User: The target is an HPt domain-containing protein from unclassified Acidobacteriota: MAKNFIDLEELLERTENDRELMRDLLTIFKEEFPQRHQALREAVKSVNATQVVMEAHALKGMLSNLAAVEAATAVGELERLGRKNETSKFLESLSRFEAIAKELSRQVEACMAEVSG

The starting nanobody is: EVQLVESGGGLVQPGGSLTLSCAASGFTFSLYRMAWYRQAPGKKRELVAFIGIRGKTNYMDSVKGRFTISRDNAKNSVYLQMNSLRAEDTAVYYCAAKGFFEVEDSWGQGTLVTVSS

Where do they meet?

Model: On a mostly helical face of the target. The binder's CDR1 lies near target I28, E32 and M62, CDR2 near E20 and D24, and CDR3 across L11 to L25 and S64 to V69. Numbering runs sequentially along each chain, not by an antibody scheme. All structures and binding effects here are predicted rather than measured.

User: With the start as our reference, the best design so far, what does F101V/V103S do?

Model: Binder F101 sits among target L11, R14, T15, M22, L25 and N65 to A67, while V103 rests on target S64 and N65. Predicted affinity is far lower, and no reliable pose emerges. Shrinking both side chains probably sacrifices nonpolar packing.

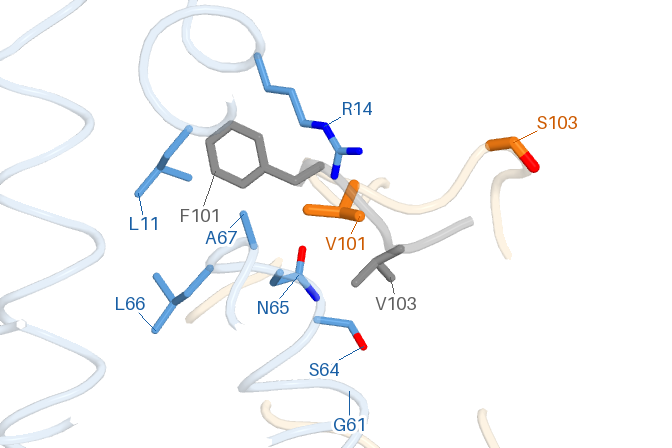
F101V/V103S near target L11, R14 and N65, with old side chains gray, new ones orange and target residues blue. In every panel, a dashed line is a polar contact in that particular model; the discussion ignores those that don't recur across predictions.

User: And R54F/V103T?

Model: Binder R54 forms salt bridges with target E20 and D24; V103 touches target S64 and N65. The calculation strongly disfavors this mutant and cannot place it confidently. Phenylalanine cannot pair with those acids, a plausible cost, though threonine may contribute.

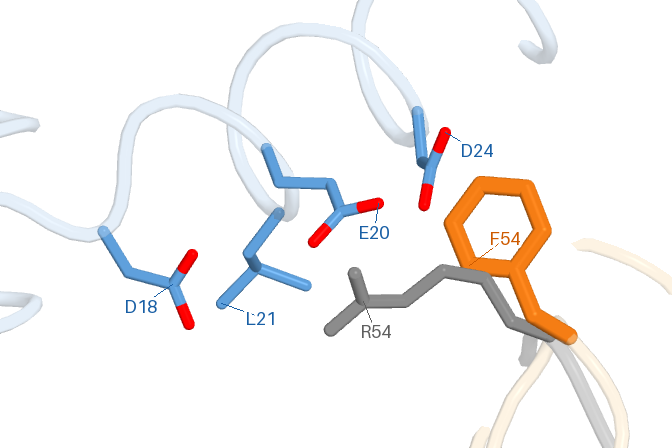
R54F overlaid on the reference pose, beside target E20 and D24.

User: What about G26Y/T28S?

Model: Binder G26 only grazes target H57, and T28 lies against target E32 and M62. The pair outperforms in silico and becomes the reference. Y26 reaches target M54, while S28 keeps the contact with target M62. The added aromatic surface may explain the gain, but neither swap is tested alone.

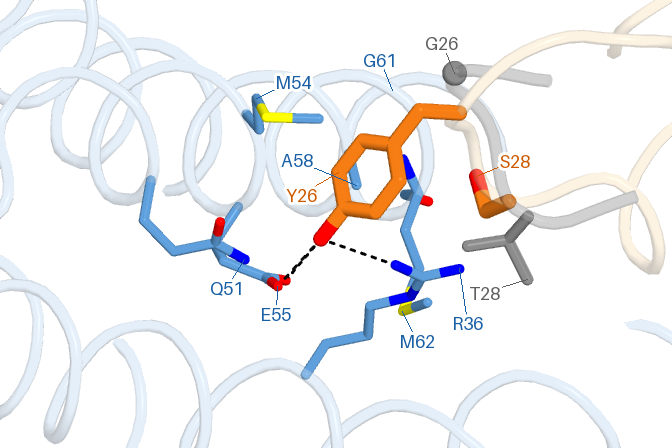
G26Y/T28S with target R36, M54 and M62.

User: How does L31W/F101Y fare?

Model: Binder L31 nestles against target L25, I28, M62 and N65, and F101 occupies the pocket around target L11, M22 and L66. These swaps are predicted to weaken binding greatly. With no dependable pose, crowding by the larger side chains is only a guess.

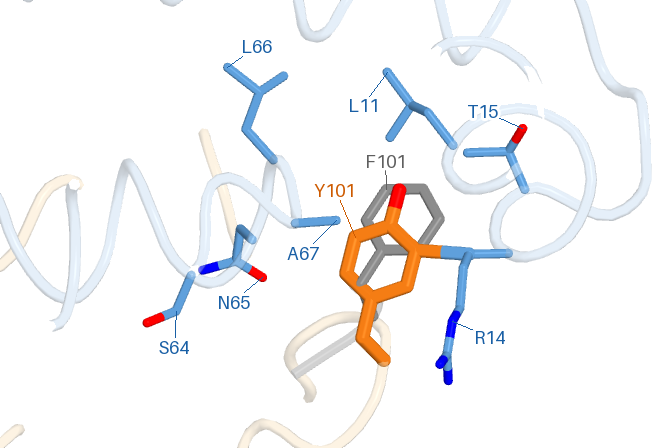
F101Y among target L11, R14 and L66.

User: What happens with S30M/F100W?

Model: Binder S30 hydrogen-bonds to target E32. F100 covers target L21 and L25, its backbone bonding to target N65. Predicted affinity is about the same, so the reference stays. M30 touches target I28 and E32, and W100 keeps the old contacts while adding packing against target N65. Losing the serine's bond and binder Y26's contact with target M54 may offset those gains.

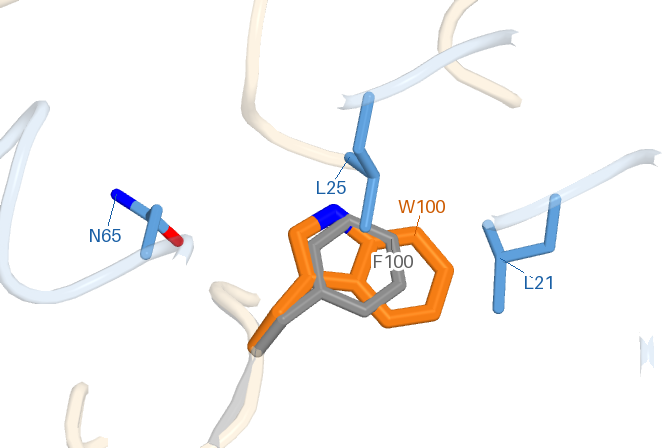
F100W beside target L21, L25 and N65.

User: And Y26V/F101D?

Model: Binder Y26 leans on target M54, and F101 fills its pocket. This mutant underperforms badly in silico. The pose shifts, V26 makes no steady contact, and D101 meets only target S64 and N65. A carboxylate is costly to bury among nonpolar groups, which probably keeps it out of the pocket.

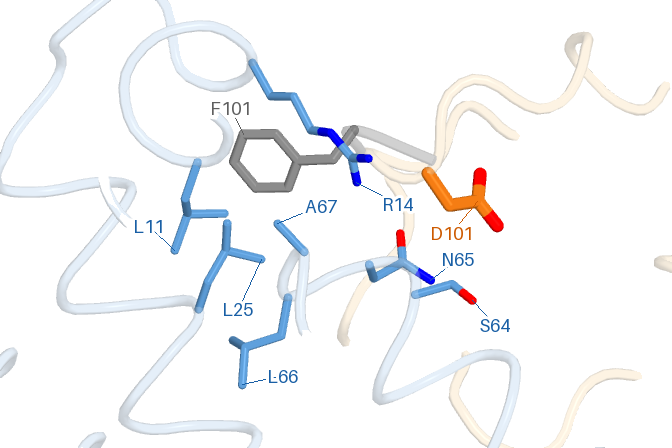
F101D with target R14, S64 and N65.

User: What does Y32H/R54S give?

Model: In the reference, binder Y32 just brushes target N65, and R54 pairs with target D24. Predicted affinity is much lower, with the placement uncertain. Both mutants lacking R54 thus fare poorly, suggesting that its charge matters, although each carries a second swap.

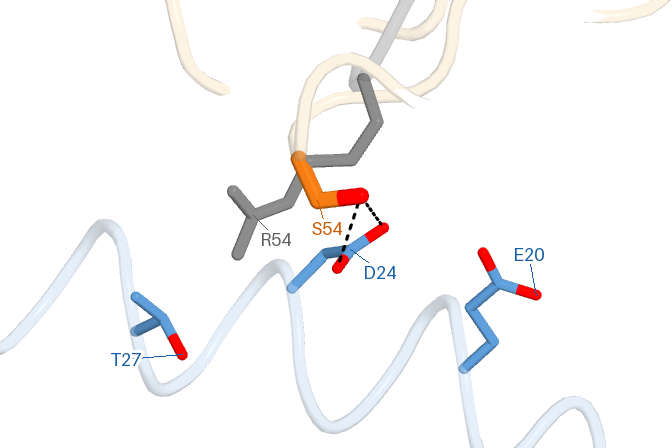
R54S near target E20 and D24.

User: How about S30F/F101Q?

Model: Binder S30 supplies a hydrogen bond to target E32, and F101 the pocket packing. The pair is heavily disfavored by the calculation and yields no trustworthy pose. Phenylalanine cannot make serine's bond, and polar glutamine is probably a poor substitute for a buried ring.

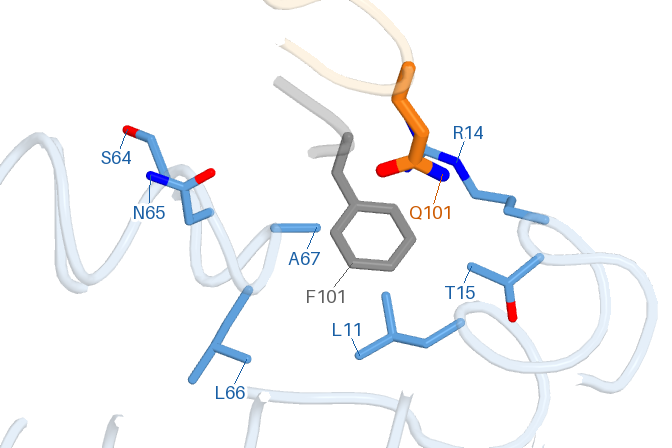
F101Q overlaid on the reference pose, among target L11, R14 and L66.

User: And S28L/F100R?

Model: Binder S28 contacts target M62, while F100 lies over target L21 and L25. Binding is predicted to weaken sharply, and the model settles on no clear arrangement. A charge against two leucines may be to blame, as may extra bulk at binder position 28.

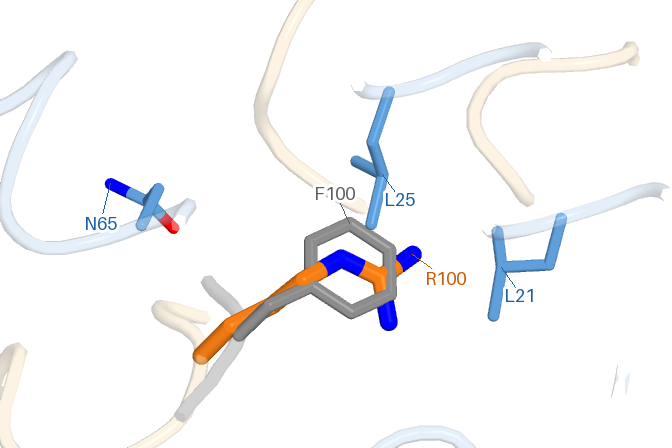
F100R beside target L21, L25 and N65.

User: What comes of L31M/F100Y?

Model: Binder L31 touches target L25, I28, M62 and N65; F100 meets target L21, L25 and N65. Predicted affinity is higher, making this the reference. M31 keeps leucine's contacts and also reaches target F29, while Y100 preserves the ring's packing and the backbone bond. Elsewhere, binder Y32 gains packing against target N65, and E102 a backbone bond with target S64. Flexible methionine may fit this nonpolar patch better, though tyrosine could share the credit.

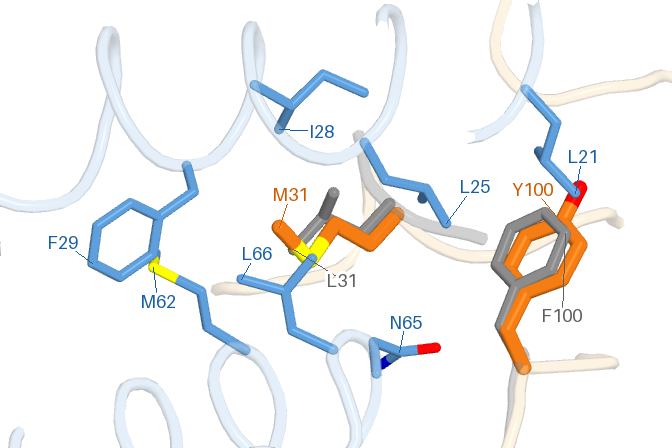
L31M/F100Y with target L21, L25, F29 and M62.

User: What does F27M do by itself?

Model: Binder F27 hydrogen-bonds through its backbone to target R36. The swap is favored by the calculation and joins the reference. M27 keeps that bond, binder S28 gains one to target E32, and Y32 loses its packing against target N65. Methionine adds no contact of its own, so the benefit may come from how the loop sits.

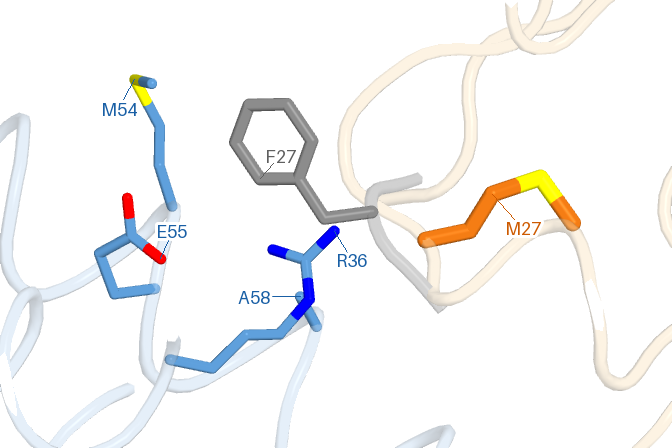
F27M near target R36, M54 and A58.

User: And S28T/F101Y?

Model: Binder S28 now engages target E32 and M62, and F101 remains in its pocket. The mutant underperforms by a wide margin in silico. T28 bonds to target R36 instead of E32. Y101 bonds to target E10 but leaves L11, T15, M22 and L66, and binder Y32 and E102 lose their bonds to target N65 and S64. The hydroxyl plausibly makes the ring a poorer fit for the pocket.

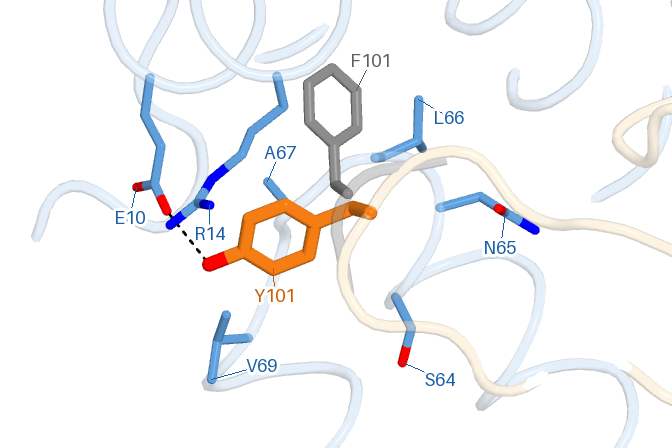
F101Y with target E10, R14 and V69.

User: What about Y100H/F101Y?

Model: Binder Y100 covers target L21 and L25, next to F101's pocket. Predicted affinity is far lower. H100 retains its predecessor's contacts, but Y101 loses target M22, L66 and A67, and the same bonds from binder Y32 and E102 disappear. That points toward position 101 without isolating it.

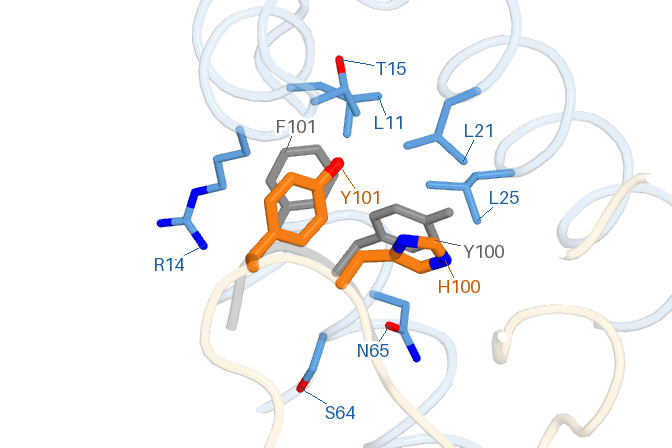
Y100H/F101Y among target L11, R14, L21 and N65.

User: How does M27D/F101I do?

Model: Binder M27 holds target R36 by its backbone, and F101 spans the pocket from target L11 to A67. The calculation strongly disfavors the pair, leaving its pose unresolved. Isoleucine is nonpolar but branched, so the pocket may need a flat ring; the aspartate's share is unknown.

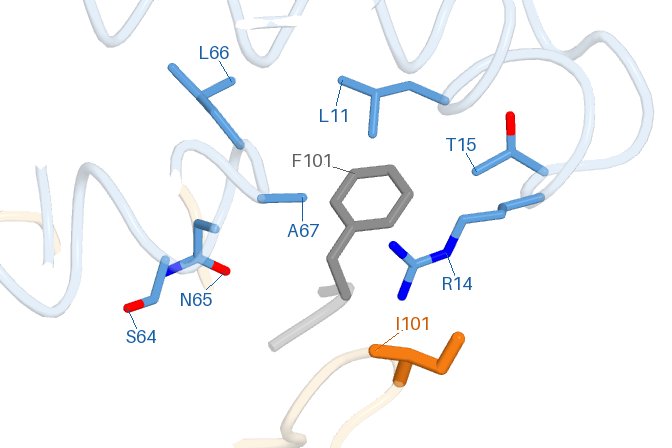
F101I overlaid on the reference pose, near target L11, R14 and L66.

User: And Y100G?

Model: Binder Y100 sets its ring on target L21 and L25 and bonds its backbone to target N65. This swap alone is predicted to weaken binding severely, and no convincing pose remains. Glycine probably leaves the leucines uncovered and loosens the loop that presents F101.

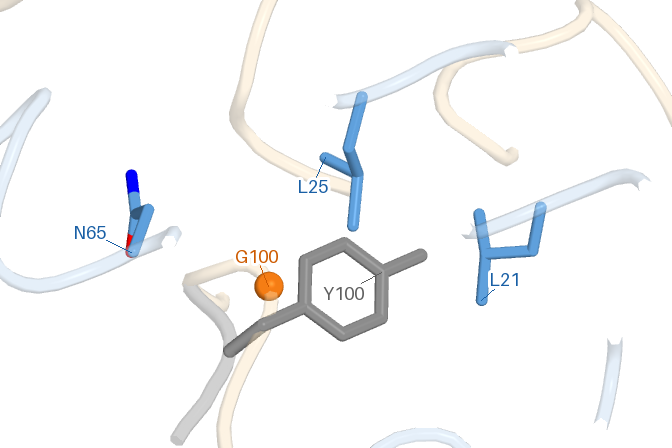
Y100G beside target L21, L25 and N65.

User: What does S30K change?

Model: Binder S30 touches target I28 and hydrogen-bonds to target E32. Predicted affinity is essentially unchanged, and the reference keeps serine. K30 still meets target I28 but forms no salt bridge with E32, and binder S28 loses contact with target M62. The serine's bond appears dispensable, and a nearby opposite charge does not guarantee pairing.

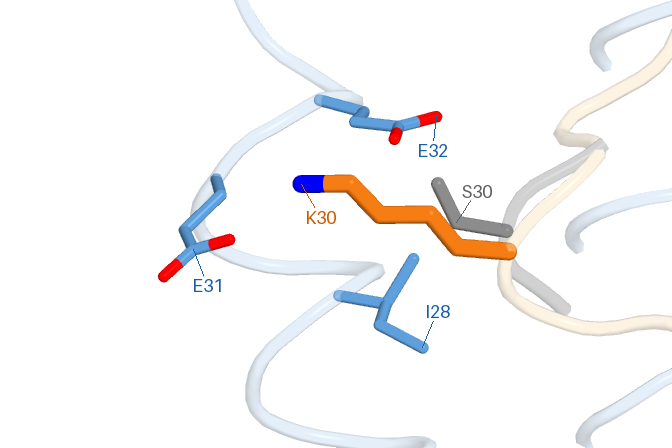
S30K near target I28, E31 and E32.

User: How about Y32D/V103H?

Model: Binder Y32 hydrogen-bonds to target N65, and V103 rests against target S64 and N65. The mutant underperforms in silico. D32 keeps the bond and H103 adds target G61, while binder M31 gains target L66 and E102 loses target A67. These contacts do not clearly explain the decline.

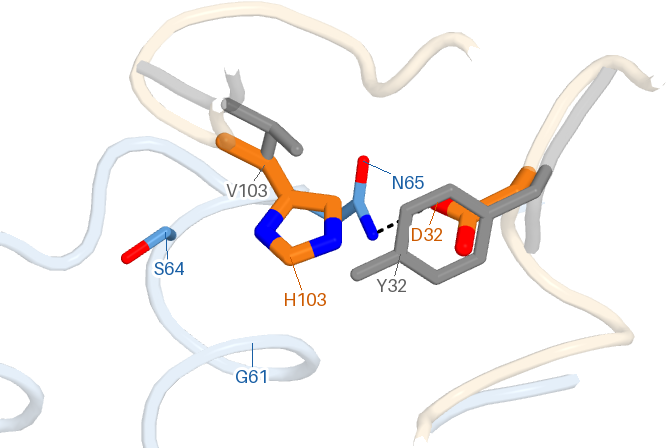
Y32D/V103H with target G61, S64 and N65.

User: And F101Q on its own?

Model: Binder F101 contacts target L11, R14, T15, M22, N65, L66 and A67. Predicted affinity is much lower. Q101 hydrogen-bonds to target R14 but packs only against R14 and A67, and binder E102 loses its hold on target S64 and A67. Here the cost belongs to one swap: a new polar bond apparently cannot repay the lost ring packing.

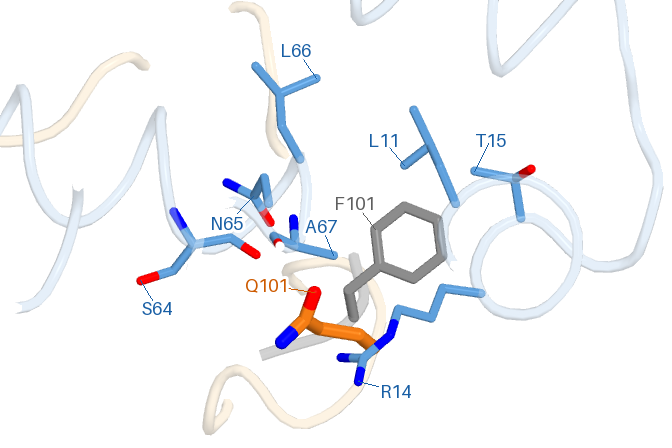
F101Q among target L11, R14 and A67.

User: Which design comes out best overall?

Model: The one carrying G26Y/F27M/T28S/L31M/F100Y, with a confidently modelled interface and far higher predicted affinity than the start: EVQLVESGGGLVQPGGSLTLSCAASYMSFSMYRMAWYRQAPGKKRELVAFIGIRGKTNYMDSVKGRFTISRDNAKNSVYLQMNSLRAEDTAVYYCAAKGYFEVEDSWGQGTLVTVSS

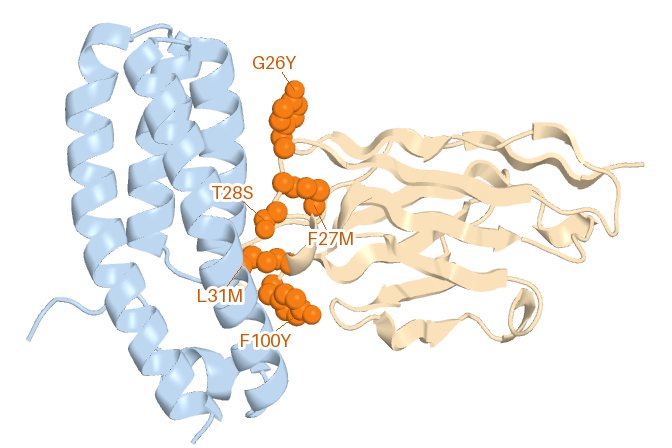
The whole final complex, with the target pale blue, the binder pale orange and side chains that differ from the start as orange spheres.

User: So what does this target want from a binder?

Model: The predictions favor phenylalanine at binder position 101, in the pocket lined by target L11, M22 and L66. Beside it they favor an aromatic ring at 100, over target L21 and L25. In CDR1, they favor Y26 against target M54 together with a small S28, methionine at 27, and, in combination with Y100, a flexible M31 reaching target F29. Binder position 30 appears more tolerant.

Around that packing, the favored models keep salt bridges from binder R54 to target D24 and from binder E102 to target R14, though E102 itself is never swapped. Binder Y32 and V103 stay against target N65.

The calculations argue against smaller, polar or charged residues at 101, where even tyrosine appears only in disfavored mutants, and against glycine at 100. Less certainly, since the swaps come in pairs, they also discourage arginine at 100, removing the charge at 54, and Y32D/V103H.